Antibody Fv designs against a stress-response A/B barrel domain

An arginine on a beta strand marked one edge of the site on the target, a stress-response A/B barrel domain-containing protein from Agromyces. From there the surface ran across a helix and loop to a group of aspartates. All structures and changes in binding described here were computed, not measured.

Target sequence: MIRHVVLFKLTDPVPGAVPRPFETLRDALEPLATSVPGVLSLRVSADPGTIDRHWHAVLETEHDSWDDLARYQDHPAHRRAVATIDAIVAERAVVDYER

Starting Fv: VH: EVQLQQSGPELVQPGASVKISCKTSGYTSSSYIIHWVKQSHGKSLEWIGGILGDSGYTSYKQSFKDKATLTVDKSSSTAYMELNSLTSEDSAVYYCATGDFKYWGQGTLVTVSA VL: DILLTQSPAILSVSPGERVSFSCRASQSVDDILHWFQQRINGSPRLLIEYASTLQSGIPSRFSGSGSGTDFTLTINSVESEDIADYYCQQGYDPPITFGSGTKLEIK

Co-folded model of the target and the binder:
């Protein structure tokens, strides 16, 4: 079981504009749960936003093998999701580990 | 190890609804993915849709959007599929499967008869 | 939706023979094509993922090949336990779709 954890720093929201950066992130990533075979679990969550030095959001996924994780990352749906979020992701940090 | 246990066979009348359960065990995350698949007698497998166990996010094949409703109960680790307005075309075996299709339930036979 | 067409509908072979199952996609699915076995009264069982990757616990007589639109599942030397229906599945573009199936019979 491989756990894939991605932390995001998002761009500042434009006042009055929708969708907000987290909404864009969630709407792009959550559909990967059902469009990419080989994803066992997926969660997209926002930080409460009360501590300035905290990162803003997290993606957590689980995969049966390192190969399944690599295939998830290379999947066309994943590539489209990454392209969609590039405009609202300022930074990301990744930890992958075996459970 | 991951295991999926489905509810037993259903014999129902046309126009009724049925709710099939899929109890999951062996997952370490509550945000698991369950796919639902239909197999009519002597025919191929047809993907119905999928559900994300934590958020309840659902995706459906277009032809099933008005037929099937997917839900989860996080407290019991059970996914459900409800089929409404049943006709003879809905008579099939229905499977649940993990997000990678490596683990499948045993199937639930639904028979729609007058 | 991506249509997967399997041929032939029925394969009838003798034990020990080499057999090949064909799956053709209506458009390219790269190598995101998976193979399943379903024995009578059984649930589907994943054999091959990504066209050629043999799953853990699946006998080495099974192999897969192909990319784009044309895919092949091969059993090098058929055994009686291989009597089953075989399905391909694409996960390239939603919705996920399965092929029409090929029934393997042993003479």

Numbering is sequential along each chain, and binder residues are labelled heavy or light. The starting Fv served as the first lead.

1. Changing light aspartate 31 to phenylalanine, isoleucine 32 to leucine and tyrosine 92 to tryptophan sharply decreased predicted affinity. Light Asp31 in CDR-L1 had formed a salt bridge with target Arg71, which phenylalanine only grazed. Light Leu32 and Trp92 rested against target His75 and Pro76 as their predecessors had. The lost charge pair was the likeliest cost, though it was not tested alone.

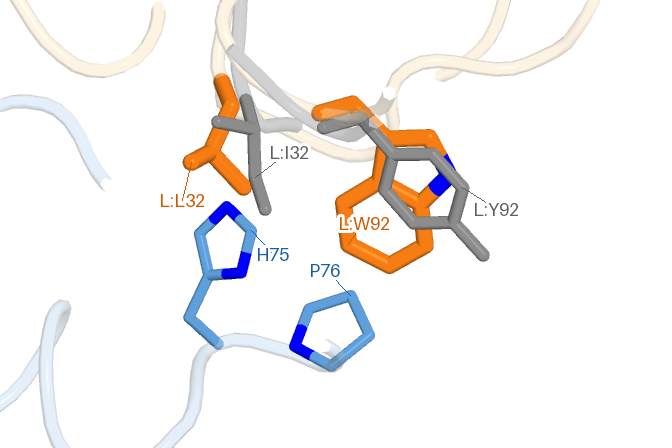
Light tyrosine 92 to tryptophan and isoleucine 32 to leucine beside target His75 and Pro76, with old side chains gray, new ones orange and target residues blue. These views use one predicted model apiece and draw its polar contacts as dashes; the discussion ignores those that don't recur across predictions.

2. With heavy isoleucine 33 to phenylalanine, the modelled interaction lost much of its strength against the current lead. This CDR-H1 isoleucine had nestled among target Ala33, Val39, Leu40 and Ser41, with a backbone hydrogen bond to Leu40. The variant could not be placed reliably, suggesting that the ring was too bulky for that space.

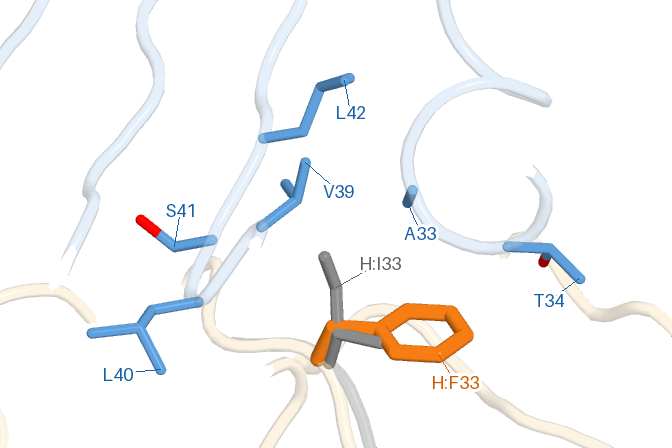
Heavy isoleucine 33 to phenylalanine, with target Ala33, Thr34 and Val39 through Leu42.

3. Given heavy serine 31 to alanine, light threonine 53 to lysine and light proline 94 to glutamate, predicted binding rose. Heavy Ala31 gave up the hydroxyl's hydrogen bond to target Leu42 but kept the backbone pairing. In CDR-L2, light Lys53 formed salt bridges with target Asp67 and Asp68, where threonine had made no lasting contact. In CDR-L3, light Pro94 had simply leaned on target Ser35, whereas glutamate hydrogen-bonded to its backbone and to target Thr34. Either set of polar contacts could have helped, and all three substitutions were carried forward.

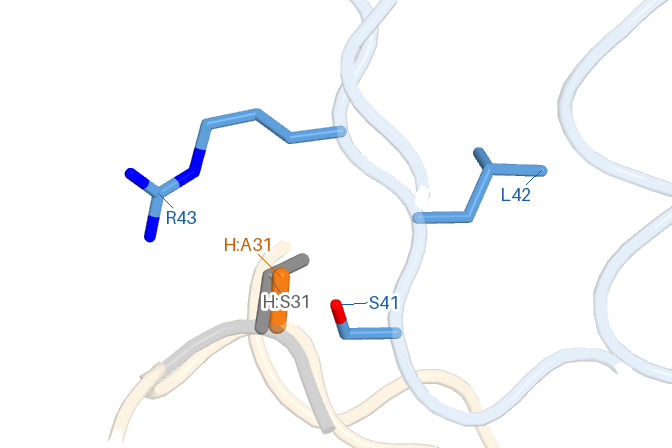
Heavy serine 31 to alanine, with target Ser41, Leu42 and Arg43.

4. When the binder took on heavy threonine 28 to isoleucine and phenylalanine 101 to tyrosine, its predicted engagement was preserved. Heavy Thr28 had only brushed target Glu62 and Arg99 in the current lead, and isoleucine made no stable contact. Either ring at heavy 101 in CDR-H3 lay against target Pro37. Little changed at the interface, and neither substitution was kept.

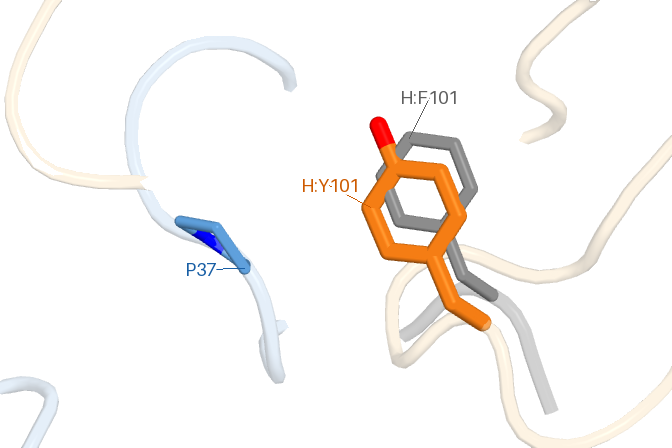
Heavy phenylalanine 101 to tyrosine, with target Pro37.

5. Heavy alanine 31 to isoleucine, heavy tyrosine 57 to valine and light isoleucine 96 to serine probably made a far worse binder. Heavy Ala31 had paired with the target strand at Leu42, heavy Tyr57 in CDR-H2 had covered target Glu30 and Pro31, and light Ile96 had skimmed target Thr34. No dependable complex emerged. Crowding at the strand or loss of the aromatic cover could have been responsible.

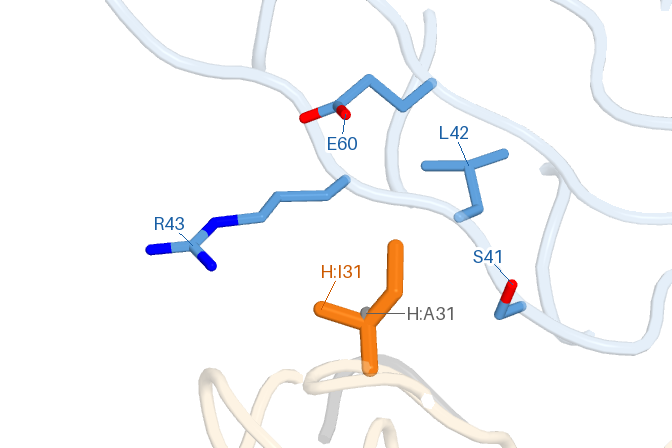
Heavy alanine 31 to isoleucine, with target Ser41, Leu42, Arg43 and Glu60.

6. Heavy glycine 50 to proline, heavy aspartate 100 to histidine and light isoleucine 32 to leucine likely made the binder much looser than the current lead. Heavy Gly50 had sat near target Thr34, heavy Asp100 along target Pro37, Gly38 and Leu40, and light Ile32 against target His75 and Pro76. The variant's position was too uncertain to assign contacts. Proline may have strained the start of CDR-H2, but the three effects could not be separated.

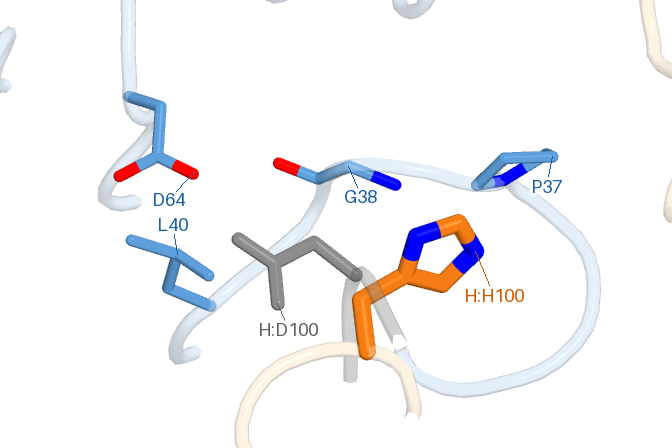
Heavy aspartate 100 to histidine, with target Pro37, Gly38, Leu40 and Asp64.

7. Following heavy glycine 99 to asparagine, predicted affinity increased. This CDR-H3 glycine had made only glancing contact with the target loop from Val36 to Val39. Asparagine hydrogen-bonded to the backbone of target Ala33, Val36 and Val39. Its amide, both a donor and an acceptor, seemed well suited to the exposed backbone where the helix ended. Although heavy Ile33 lost its backbone bond to target Leu40, this design became the current lead.

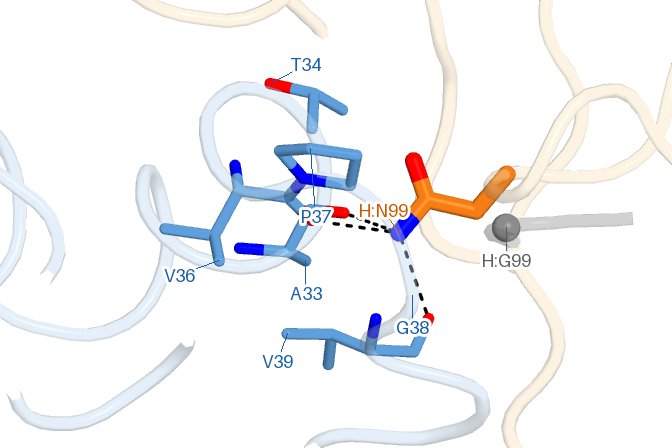
Heavy glycine 99 to asparagine, with target Ala33, Thr34 and Val36 through Val39.

8. The variant with heavy aspartate 54 to tyrosine and light glutamate 94 to glycine lost predicted strength against the current lead. In CDR-H2, heavy Tyr54 traded a salt bridge with target Arg43 for packing against Leu42 and Arg43 and hydrogen bonds to Glu30 and the Val44 backbone. Light Gly94 let go of target Thr34 and Ser35. The new contacts apparently did not repay the loss of the two carboxylates.

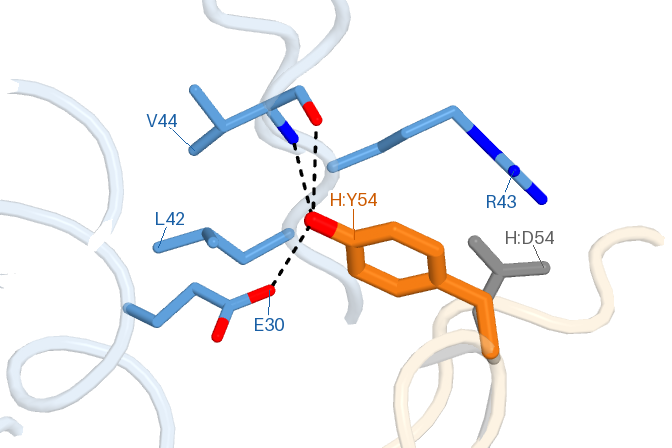
Heavy aspartate 54 to tyrosine, with target Glu30, Leu42, Arg43 and Val44.

9. Given heavy aspartate 100 to asparagine and phenylalanine 101 to tyrosine, computed binding rose. Heavy Asp100 had sat close to the like charge of target Asp64. The neutral amide hydrogen-bonded to that aspartate and lay against target Leu40, while heavy Asn99 gained a backbone bond to target Gly38. Neither ring at heavy 101 held a persistent contact here. Relief of repulsion was therefore a plausible explanation, though not an isolated one. Both substitutions joined the current lead.

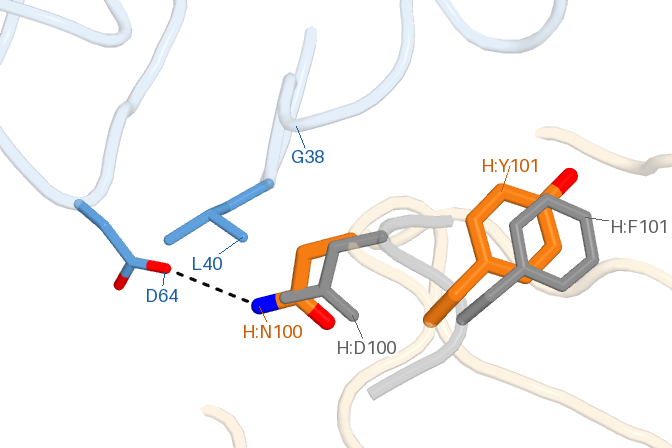
Heavy aspartate 100 to asparagine and phenylalanine 101 to tyrosine, with target Gly38, Leu40 and Asp64.

10. When the binder took on heavy leucine 52 to tryptophan, its predicted engagement was severely impaired. This CDR-H2 leucine had fitted against target Ala33 and Leu42, between helix and strand. Tryptophan yielded no trustworthy arrangement, probably because the indole exceeded the room available.

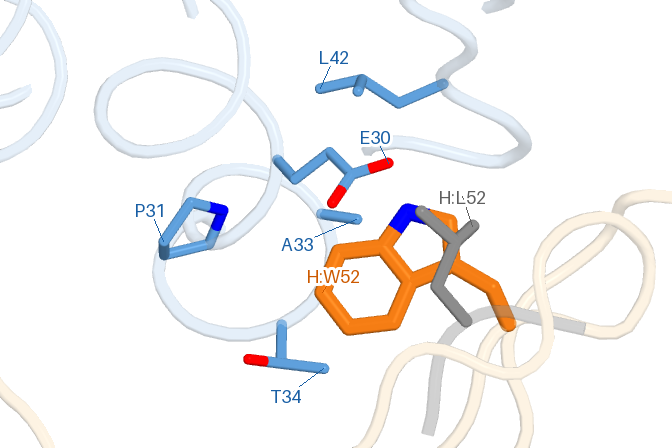
Heavy leucine 52 to tryptophan, with target Glu30, Pro31, Ala33, Thr34 and Leu42.

11. Heavy isoleucine 33 to tyrosine probably gave a much poorer binder. Tyrosine kept contact with target Ala33, hydrogen-bonded to Thr34 and restored the backbone bond to Leu40, but left Val39 and Ser41. Meanwhile target Thr34 lost its contacts with heavy His35 and Tyr57 and its hydrogen bond to light Glu94. As with phenylalanine, the ring appeared too large, here rearranging its neighbours.

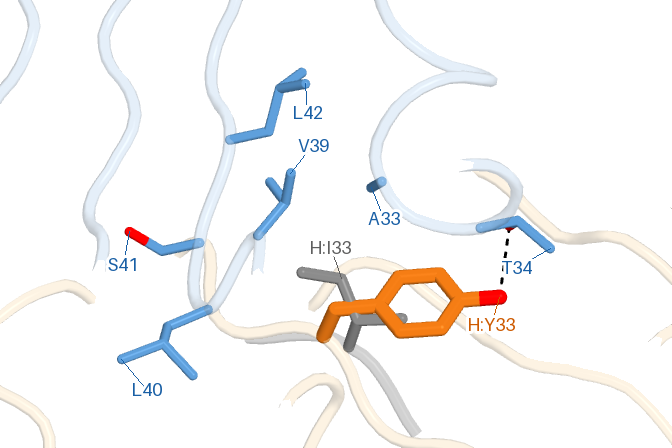
Heavy isoleucine 33 to tyrosine, with target Ala33, Thr34 and Val39 through Leu42.

12. Heavy leucine 52 to methionine likely made the binder looser than the current lead. Methionine retained the packing against target Ala33 and Leu42 and also reached Glu30, so the contacts did not explain the decline. Its flexible chain may have fitted less snugly than branched leucine.

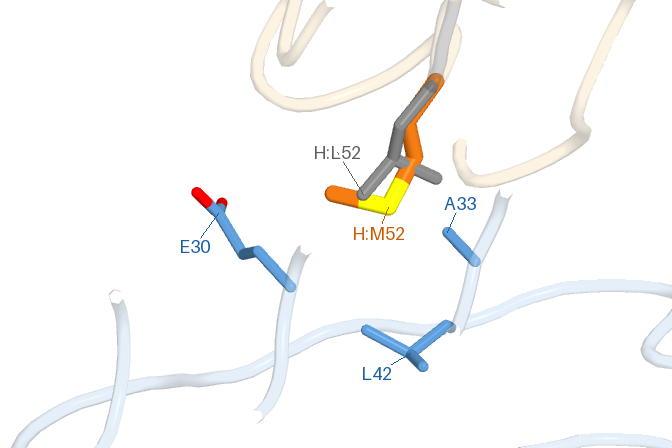
Heavy leucine 52 to methionine, with target Glu30, Ala33 and Leu42.

13. Following heavy leucine 52 to valine and lysine 102 to phenylalanine, predicted affinity decreased. The shorter valine scarcely reached target Ala33 and Leu42. In CDR-H3, phenylalanine gave up the lysine's salt bridge with target Asp64 and found no replacement. Either loss could have contributed.

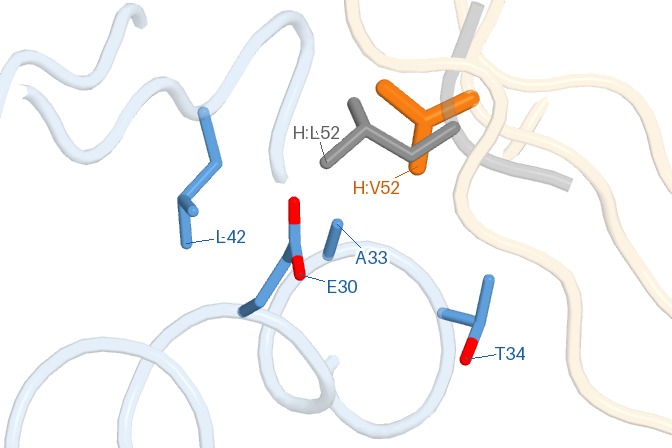
Heavy leucine 52 to valine, with target Glu30, Ala33, Thr34 and Leu42.

14. With heavy tyrosine 27 to phenylalanine, serine 30 to asparagine and serine 55 to alanine, the modelled interaction kept about the strength of the current lead. Heavy Phe27 lost a faint contact with target Leu40, and heavy Asn30 took over serine's hydrogen bond to target Arg43. Heavy Ala55 dropped a hydrogen bond to target Glu30, while heavy Thr28 gained one to target Glu62. These rim positions seemed tolerant, but the substitutions were not retained.

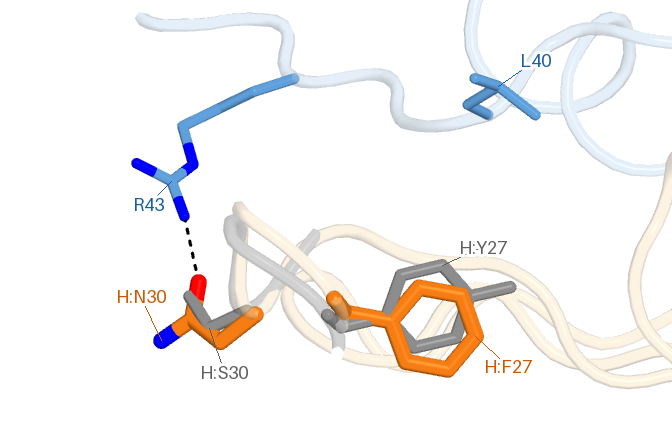
Heavy serine 30 to asparagine and tyrosine 27 to phenylalanine, with target Leu40 and Arg43.

15. Given heavy histidine 35 to tyrosine, predicted binding dropped steeply. This CDR-H1 histidine had pressed against target Thr34, whereas tyrosine made only marginal contact there. Heavy Asn99 also lost its hydrogen bonds to the backbone of target Ala33, Val36 and Gly38. The longer ring probably disturbed that network.

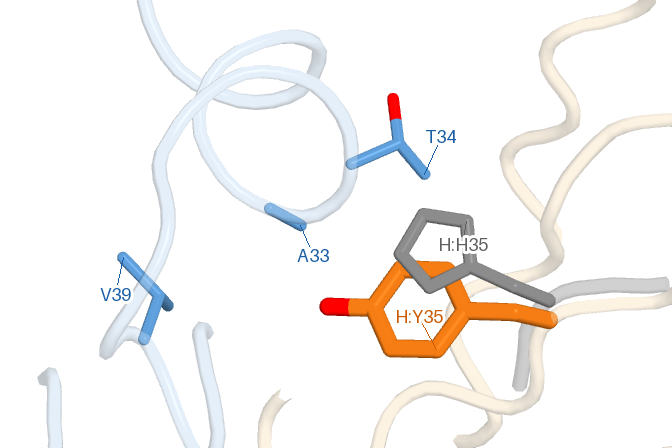
Heavy histidine 35 to tyrosine, with target Ala33, Thr34 and Val39.

16. When the binder took on heavy glycine 50 to leucine and aspartate 54 to serine, its predicted engagement was greatly impaired, and no reliable complex was obtained. Leucine added bulk where glycine had lain near target Thr34, and serine removed the charge that had paired with target Arg43. Both replacements of heavy Gly50 hinted at a tight space, though neither was made alone.

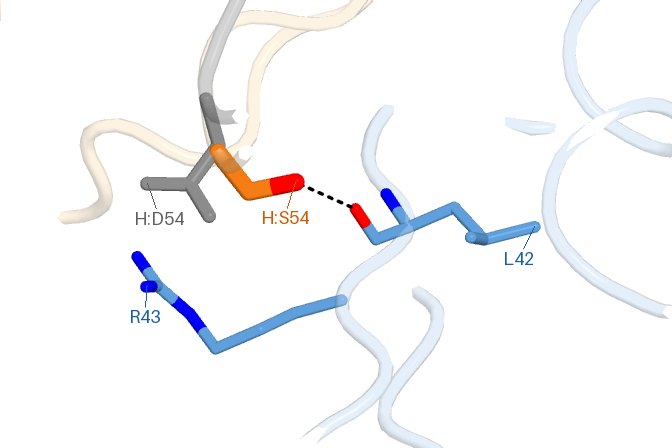
Heavy aspartate 54 to serine, with target Leu42 and Arg43.

Design 9 was the best overall, with a confidently modelled interface and far stronger predicted binding than the start. It carried heavy Ala31, Asn99, Asn100 and Tyr101, and light Lys53 and Glu94.

Final Fv: VH: EVQLQQSGPELVQPGASVKISCKTSGYTSSAYIIHWVKQSHGKSLEWIGGILGDSGYTSYKQSFKDKATLTVDKSSSTAYMELNSLTSEDSAVYYCATNNYKYWGQGTLVTVSA VL: DILLTQSPAILSVSPGERVSFSCRASQSVDDILHWFQQRINGSPRLLIEYASKLQSGIPSRFSGSGSGTDFTLTINSVESEDIADYYCQQGYDEPITFGSGTKLEIK

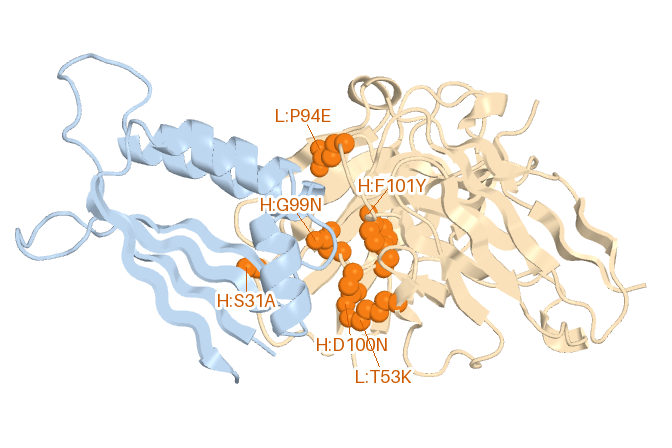
The final complex, with the target pale blue, the binder pale orange and side chains that differ from the start as orange spheres.

At the centre of this site, the predictions favored close fit over bulk: isoleucine at heavy 33 and leucine at heavy 52 around target Ala33, histidine at heavy 35 against target Thr34, and asparagine at heavy 99 to bond with the target's loop backbone. Aromatic rings at heavy 33 or 52 and tyrosine at heavy 35 were strongly disfavored. With less certainty, they favored small residues at heavy 31 and 50 and keeping heavy Tyr57.

Around that centre, where the evidence came from combined substitutions, they favored complementary charges and hydrogen bonds. Heavy Asp54 and light Asp31 met target Arg43 and Arg71, heavy Lys102 and light Lys53 met target Asp64 and Asp67, and light Glu94 held target Thr34 and Ser35. Beside target Asp64, a neutral amide at heavy 100 was preferred to another acid. Designs that traded these charge pairs for extra aromatic surface were predicted to bind less well.